The target is a DUF86 domain-containing protein from Pseudomonadota.

Target sequence: MARKVDHTLHDILEAIERVESVTSGKTLAEFEASWQLRYIVQRAIEIISEASRRIPAELQAAHPEIPWRKVMAIGNVLRHEYHGLSDKVIWGVVIDELPKLKIAIAAIASMLEK

Starting nanobody, numbered sequentially along the chain: QVKLEESGGGLVQAGRSLRLSCAASEHDPRISVKGWFRQAPGKERESVAVISVGNGVTSYADSVKGRFTISRDNAKKTLYLQMNSLKPEDTAVYYCAAINTKRLGSDSWGQGTQVTVSS

A model of the two together, with the target as the first chain:
Amino acid sequence: MARKVDHTLHDILEAIERVESVTSGKTLAEFEASWQLRYIVQRAIEIISEASRRIPAELQAAHPEIPWRKVMAIGNVLRHEYHGLSDKVIWGVVIDELPKLKIAIAAIASMLEK
Amino acid sequence: QVKLEESGGGLVQAGRSLRLSCAASEHDPRISVKGWFRQAPGKERESVAVISVGNGVTSYADSVKGRFTISRDNAKKTLYLQMNSLKPEDTAVYYCAAINTKRLGSDSWGQGTQVTVSS
Repeated sequence: MARKVDHTLHDILEAIERVESVTSGKTLAEFEASWQLRYIVQRAIEIISEASRRIPAELQAAHPEIPWRKVMAIGNVLRHEYHGLSDKVIWGVVIDELPKLKIAIAAIASMLEK
Repeated sequence: QVKLEESGGGLVQAGRSLRLSCAASEHDPRISVKGWFRQAPGKERESVAVISVGNGVTSYADSVKGRFTISRDNAKKTLYLQMNSLKPEDTAVYYCAAINTKRLGSDSWGQGTQVTVSS
């Protein structure tokens, strides 16, 4: 149980770090101009959302500092409302939300591995 | 592994301030997140404040937002926690950690410093 959770948390971190790798130094305009970049980012966000659903409810309840419902929901929104979502909203997730999620998840993973 | 040494703990009256320091033995480019954690008697360890090494983004526990500030001095390889408006419920052993997000089990932890807030 705990070892499986550790790997799920690590998968979330890896996906965030891959987004950081491809978006580093990029602007919103560059994101809007590159279908390849948008594809990578959207897929990575879906992976993060899907993995978050595998986190046991008990662990989620113990860490309310993470907005678990929002994280779990964003992948579903991307799949069903892609044509309606603006690139600005997706970019906002990359710039504002993923960095905060990364450090919160890293803290949880570190405490569980101790 | 990086060795971490906390200092600055002690006994203080409620409403007062303390500043914790965490000195690192060396720079480690594999460390991507640093933070302060605490454990009160009979309770589980909890995250207090964390900071991203790369971009400086911070996250705080709700219970300390507006009162505590994490910061760093890269030249001194030192992480700080400024703790203002201290409350008795802040009483705990405070730990510093350096986290490698790319490798499981490679994080470094200090031995802790006691903070006791009297009412």

All structures and outcomes here are computational predictions, and none has been tested experimentally.

The first candidate makes the substitution N55T in the nanobody's CDR2 and is predicted to be neutral. Asn55 only grazes the target's Pro99, and threonine makes no lasting contact at all, so this small polar side chain seems to contribute little. The starting design remains the reference, the best design so far and the basis for each candidate.

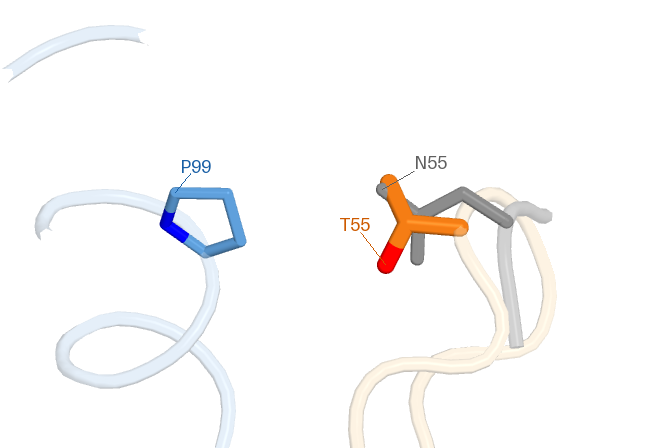
N55T beside the target's Pro99, with the old side chain in gray, the new one in orange and target residues in blue. Here and below, any dashes link polar atoms that lie close in one sampled model; a bond that most other predictions lack is treated as absent in the text.

S52A, also in CDR2, ranks worse than the reference. Serine and alanine both just brush the target's Ile103, so the contacts do not explain the drop. Alanine lacks serine's hydroxyl, which may mean that the site prefers a polar group.

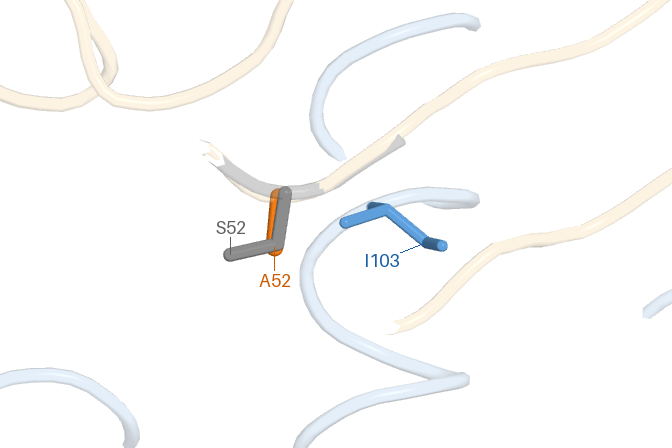
S52A and the target's Ile103.

Combining V50T and S52N in CDR2 with K102N and L104W in CDR3 is predicted to be strongly deleterious. In the reference, the binder's Val50 rests against the target's Ile103, while its Lys102 and Leu104 lie against the target's Glu17 and His10, respectively. The candidate has no reliable placement on the target. Losing a hydrophobic group, removing a positive charge near a glutamate or adding a bulky ring could each be responsible.

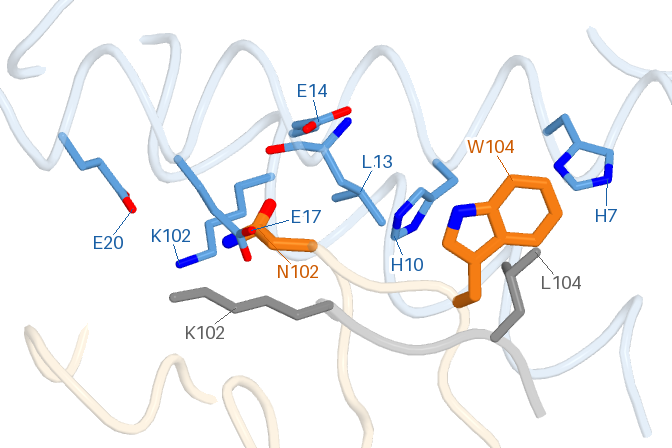
L104W and K102N overlaid on the reference pose, with target residues including His10, Glu14 and Glu17.

N55Y, in CDR2, ranks far worse. Asparagine's faint contact with the target's Pro99 gives way to a complex that cannot be modelled with confidence. Since threonine is tolerated here, the likely trouble is the size of tyrosine rather than the loss of asparagine.

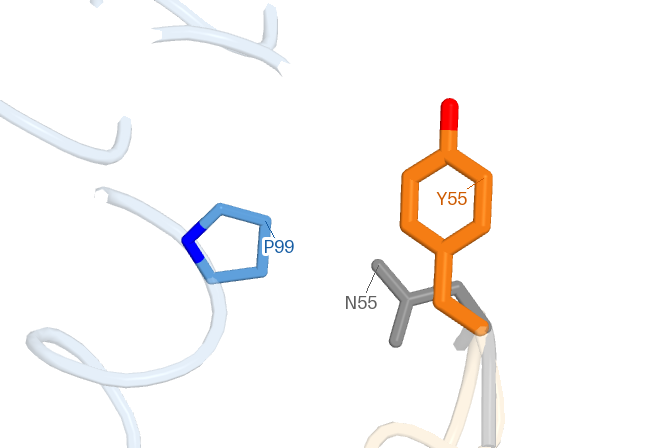
N55Y overlaid on the reference pose, near the target's Pro99.

In CDR1, S32Y is predicted to destabilize the complex severely. Ser32 has no persistent contact with the target in the reference, yet tyrosine leaves the whole binding mode uncertain. One reading is that a position can be free of contacts and still have no room for an aromatic ring.

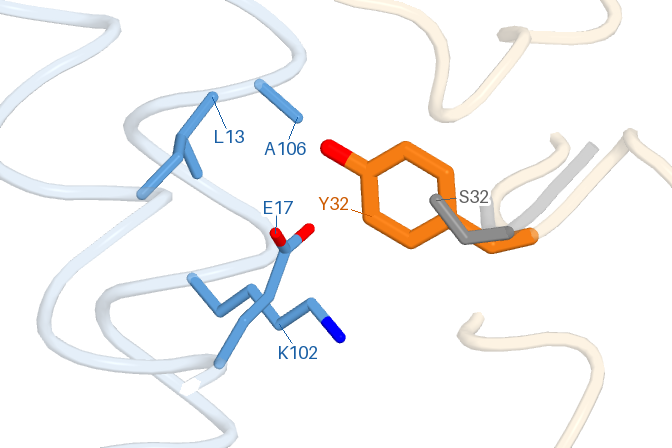
S32Y with the target's Leu13, Glu17, Lys102 and Ala106.

The next candidate joins V33D in CDR1, V57L in CDR2, and G105K and D107Y in CDR3, and it ranks much worse. The binder's Val33 normally sits against the target's Ile103 and Ala106, and its Val57 against the target's Pro99 and Lys100. Its Gly105 makes a backbone hydrogen bond to the target's Glu113, and its Asp107 hydrogen bonds to the target's Ser110. No dependable pose emerges for the candidate. Putting a charge on a hydrophobic patch is usually costly, which makes V33D a suspect, but its effect cannot be separated from the others.

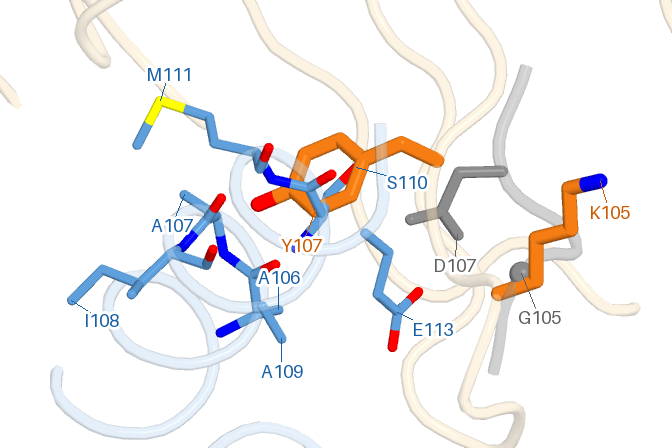
D107Y and G105K overlaid on the reference pose, with target residues including Ser110, Met111 and Glu113.

On its own, the CDR3 substitution G105N leaves the ranking essentially unchanged. Asparagine keeps glycine's backbone hydrogen bond to the target's Glu113, as might be expected of a bond that needs no side chain. The binder's neighboring Leu104 gains contact with the target's Asp6, to no evident advantage, and the substitution is not kept.

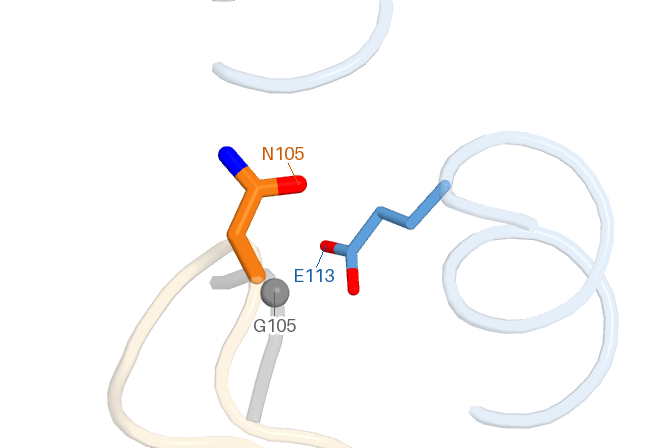
G105N and the target's Glu113.

Back in CDR2, S52Y is predicted to be highly deleterious. Serine only skims the target's Ile103, and a larger side chain could in principle cover more of it. With tyrosine, however, the nanobody finds no convincing orientation, suggesting that the ring does not fit this pocket of the interface.

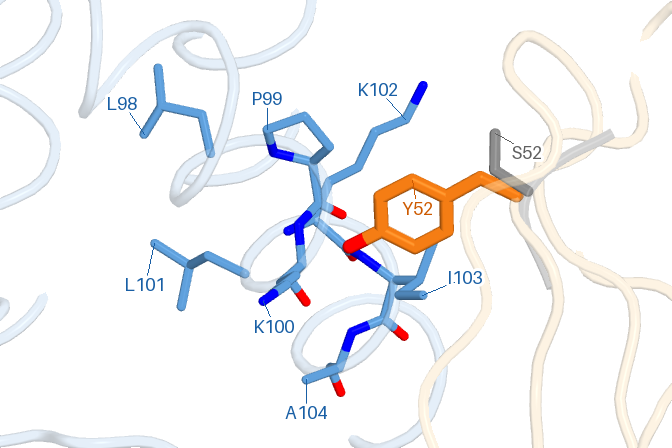
S52Y overlaid on the reference pose, beside target residues Leu98 through Ala104.

S52R ranks far below the reference. The light touch on the target's Ile103 is again replaced by an uncertain pose. Arginine is long and positively charged, so crowding or repulsion from the target's nearby Lys102 could account for the result.

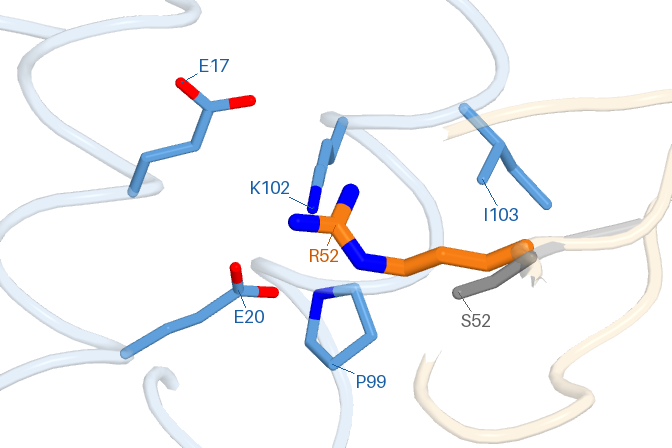
S52R overlaid on the reference pose, with the target's Glu17, Glu20, Pro99, Lys102 and Ile103.

Together, V57T, T58I and S59P in CDR2 and G105V in CDR3 are predicted to destabilize the complex greatly. The three original CDR2 residues line the target's Pro99, Lys100 and Ile103, with Thr58 contributing only marginally, and the candidate cannot be placed there reliably. Proline removes a backbone hydrogen bond donor, and valine allows fewer conformations than glycine, so the binder's own shape may suffer. No single substitution can be blamed.

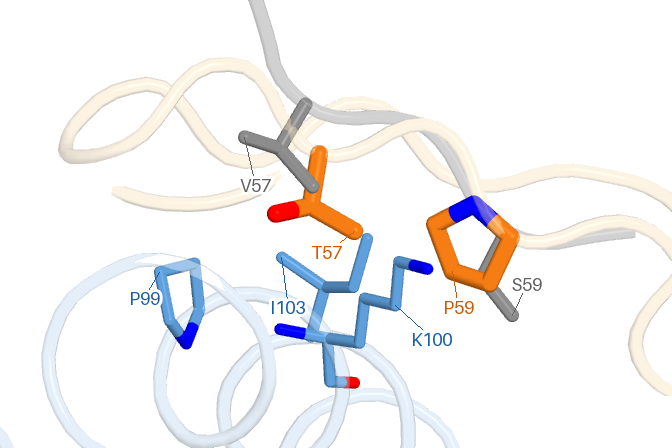
V57T and S59P overlaid on the reference pose, with the target's Pro99, Lys100 and Ile103.

T101E, in CDR3, ranks much worse. The binder's Thr101 does two jobs, leaning on the target's Leu13 and hydrogen bonding to its Glu17. Glutamate yields no trustworthy complex, plausibly because it swaps a compact hydrogen bond donor for a longer side chain that repels Glu17.

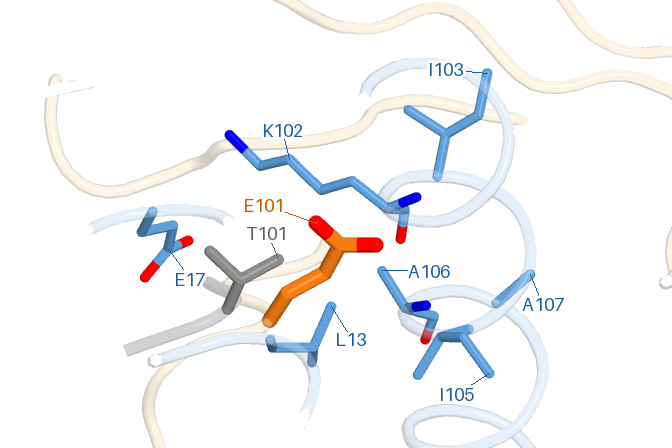
T101E overlaid on the reference pose, with target residues including Leu13, Glu17 and Lys102.

Taken alone, L104W in CDR3 is predicted to be deleterious. Leucine lies against the target's His10, whereas tryptophan leaves the pose in doubt, perhaps because a broad, rigid ring is hard to accommodate there. The drop is smaller than for the earlier combination containing L104W, so the other substitutions in that candidate probably added to its loss.

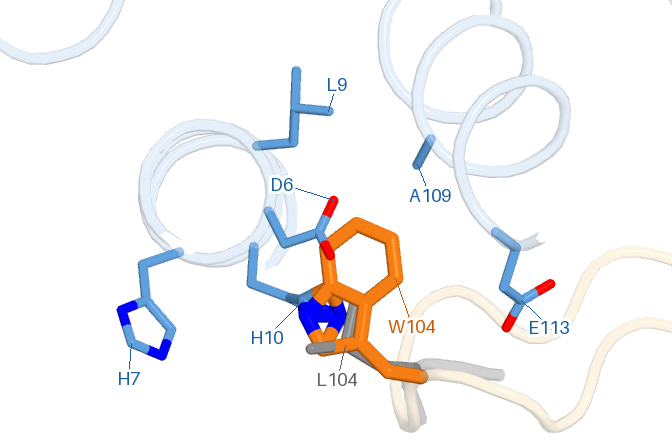
L104W with target residues including Asp6, His7 and His10.

A candidate carrying S32N and V33I in CDR1, S59D in CDR2 and D107Y in CDR3 ranks far worse. It alters the binder's Val33 and Ser59, which both meet the target's Ile103, and removes the aspartate that hydrogen bonds to the target's Ser110. Its binding mode is unresolved. D107Y has now appeared in two sharply worse candidates, but always in company, so the case against it is circumstantial.

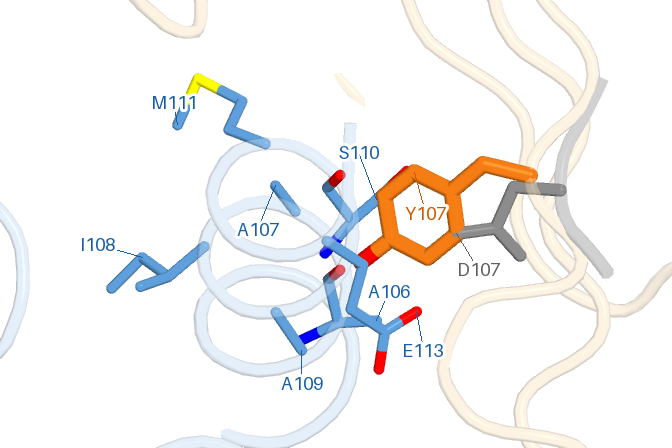
D107Y overlaid on the reference pose, with target residues including Ala107, Ser110 and Glu113.

For I99F in CDR3, the prediction is a strongly destabilized complex. The binder's Ile99 nestles against the target's Ala106 and Ser110, and phenylalanine gives no credible arrangement. Both side chains are hydrophobic, which points to shape. Small target residues let the binder come close to the helix, and a ring may hold the surfaces apart.

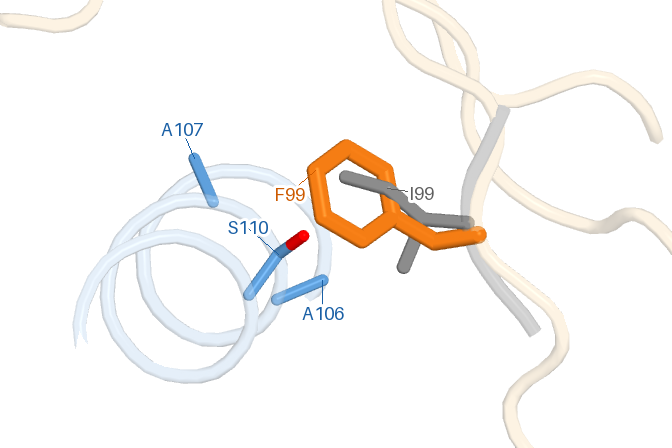
I99F overlaid on the reference pose, with the target's Ala106, Ala107 and Ser110.

L104R, in CDR3, is predicted to be beneficial. Arginine keeps leucine's contact with the target's His10 and adds a salt bridge to its Asp6 and a hydrogen bond to its His7. Unlike tryptophan, it has a flexible stem and a charged tip, which appear to suit this polar patch. Although the binder's Thr101 loses contact with the target's Leu13, this candidate becomes the reference.

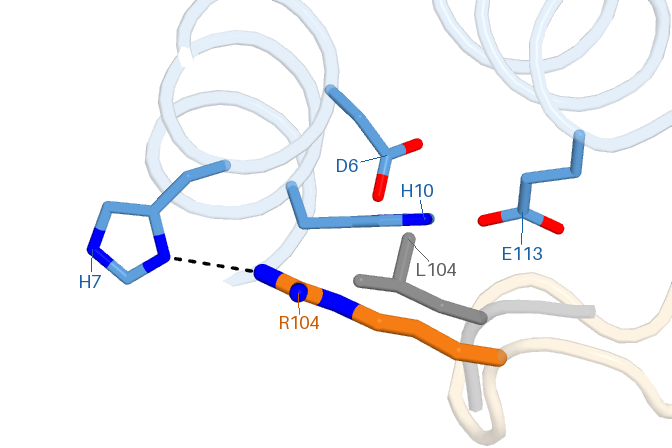
L104R with the target's Asp6, His7, His10 and Glu113.

V33I in CDR1, V57T in CDR2, and T101V and R104I in CDR3 collectively rank far worse than the new reference. Valine lacks the hydroxyl that Thr101 offers the target's Glu17, and isoleucine cannot reproduce Arg104's bonds to the target's Asp6 and His7. These losses could explain why the pose becomes unreliable, though the other two substitutions also disturb packing positions.

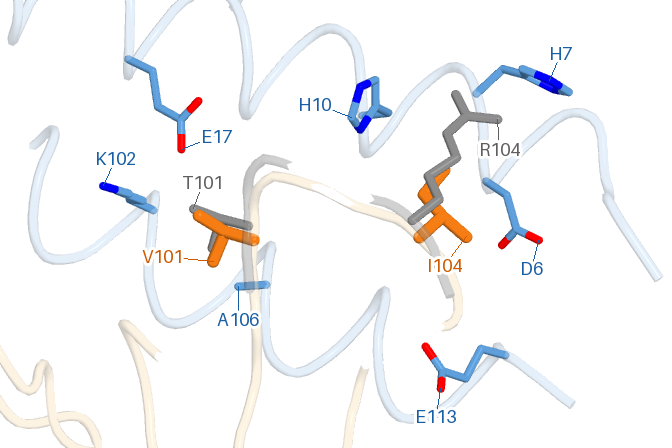
R104I and T101V with target residues including Asp6, His7, His10 and Glu17.

T101N, in CDR3, is predicted to be severely deleterious. Threonine's hydrogen bond to the target's Glu17 is lost to an ill-defined complex, even though asparagine can also donate hydrogen bonds. Considered alongside the glutamate result, this suggests that the site depends on threonine's short, branched shape as well as its polarity.

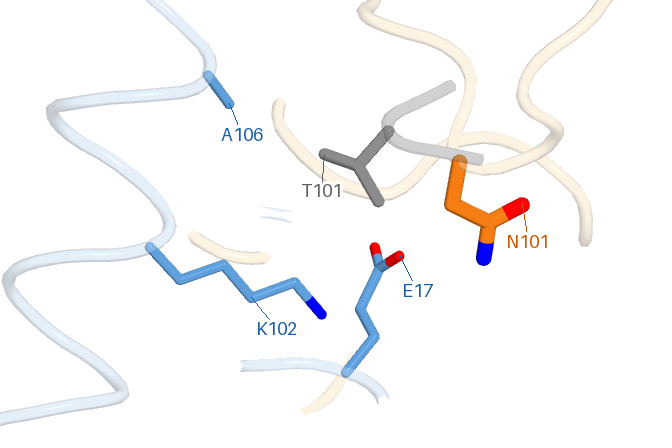
T101N overlaid on the reference pose, with the target's Glu17, Lys102 and Ala106.

In CDR2, S52D is predicted to stabilize the complex. In place of serine's glancing contact with the target's Ile103, aspartate forms a salt bridge with the target's Lys102. It also comes near the target's Glu20, a like charge, but the attraction seems to prevail. A short acidic side chain offers something that alanine, tyrosine and arginine cannot, and S52D joins L104R in the reference.

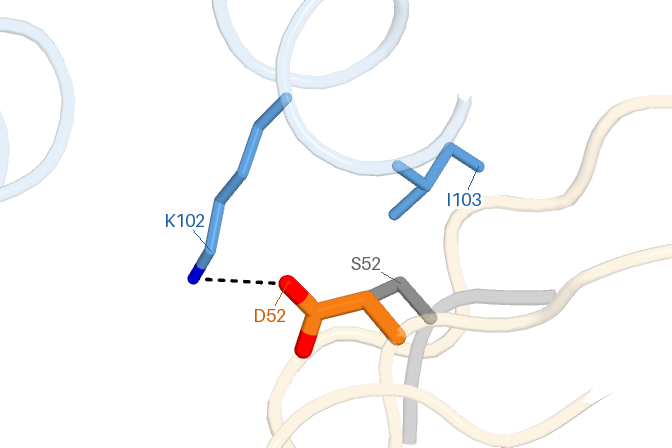
S52D with the target's Lys102 and Ile103.

D28N and K34M in CDR1, combined with R103N and D107N in CDR3, rank better. The binder's positions 28 and 34 have no lasting target contact before or after. Its Arg103 had none either, but Asn103 lies against the target's His10 and hydrogen bonds to its Asp11 and Glu14. The binder's Asn107 retains the hydrogen bond to the target's Ser110. Where aspartate put a negative charge near the target's Glu113, asparagine rests against that residue and makes a backbone hydrogen bond with it.

Other binder residues shift too. Ser32 gains hydrogen bonds to the target's Glu17 and Lys102, Val33 leaves the target's Ile103, and Phe37 trades the target's Ala107 for its Ser110. Arg45 is no longer close to the like-charged Lys114 of the target. The two new CDR3 asparagines offer the most direct explanation for the gain, but none of the four substitutions is tested alone. All are carried forward.

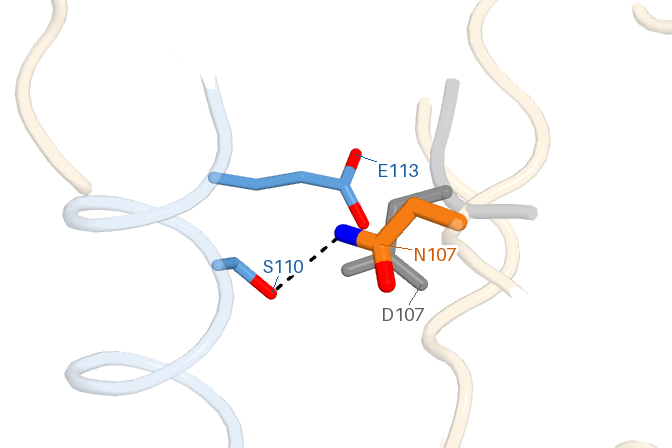
D107N with the target's Ser110 and Glu113.

This candidate is the best overall. With D28N, K34M, S52D, R103N, L104R and D107N, it ranks far better than the starting nanobody and has a confidently predicted interface.

Final sequence: QVKLEESGGGLVQAGRSLRLSCAASEHNPRISVMGWFRQAPGKERESVAVIDVGNGVTSYADSVKGRFTISRDNAKKTLYLQMNSLKPEDTAVYYCAAINTKNRGSNSWGQGTQVTVSS

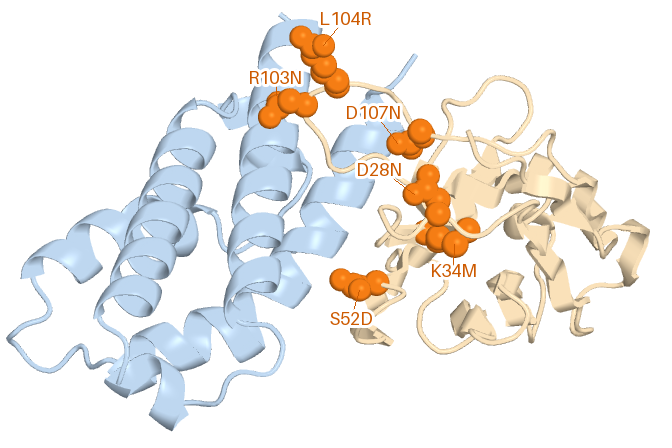
The final complex, with the target in pale blue, the binder in pale orange and side chains that differ from the start as orange spheres.

Against this target, the predictions favor compact side chains on the helix running from Pro99 to Met111. In the final model, the binder's Val50, Val57 and Ser59 cover the target's Ile103, and its Ile99 meets the target's Ala106. The framework takes part as well, with the binder's Phe37 and Ser47 against the target's Met111.

Around that core, the predictions favor well-matched polar groups. The target's Glu17 is held by the binder's Ser32, Thr101 and Lys102, and the threonine appears especially hard to replace. A short acid at binder position 52 pairs with the target's Lys102. Asparagine at binder position 103 suits the target's His10, Asp11 and Glu14, and at position 107 it suits the target's Ser110 and Glu113, although both are supported only as part of a combination. Arginine is favored over leucine at binder position 104, but its contacts are not among those seen in the final model, so its role there is less certain.

The clearest things to avoid, according to the predictions, are aromatic rings at binder positions 32, 52, 55, 99 and 104, arginine or alanine at 52, and glutamate or asparagine at 101. The modelled gains come from keeping the close packing and matching charges and hydrogen bonds around it.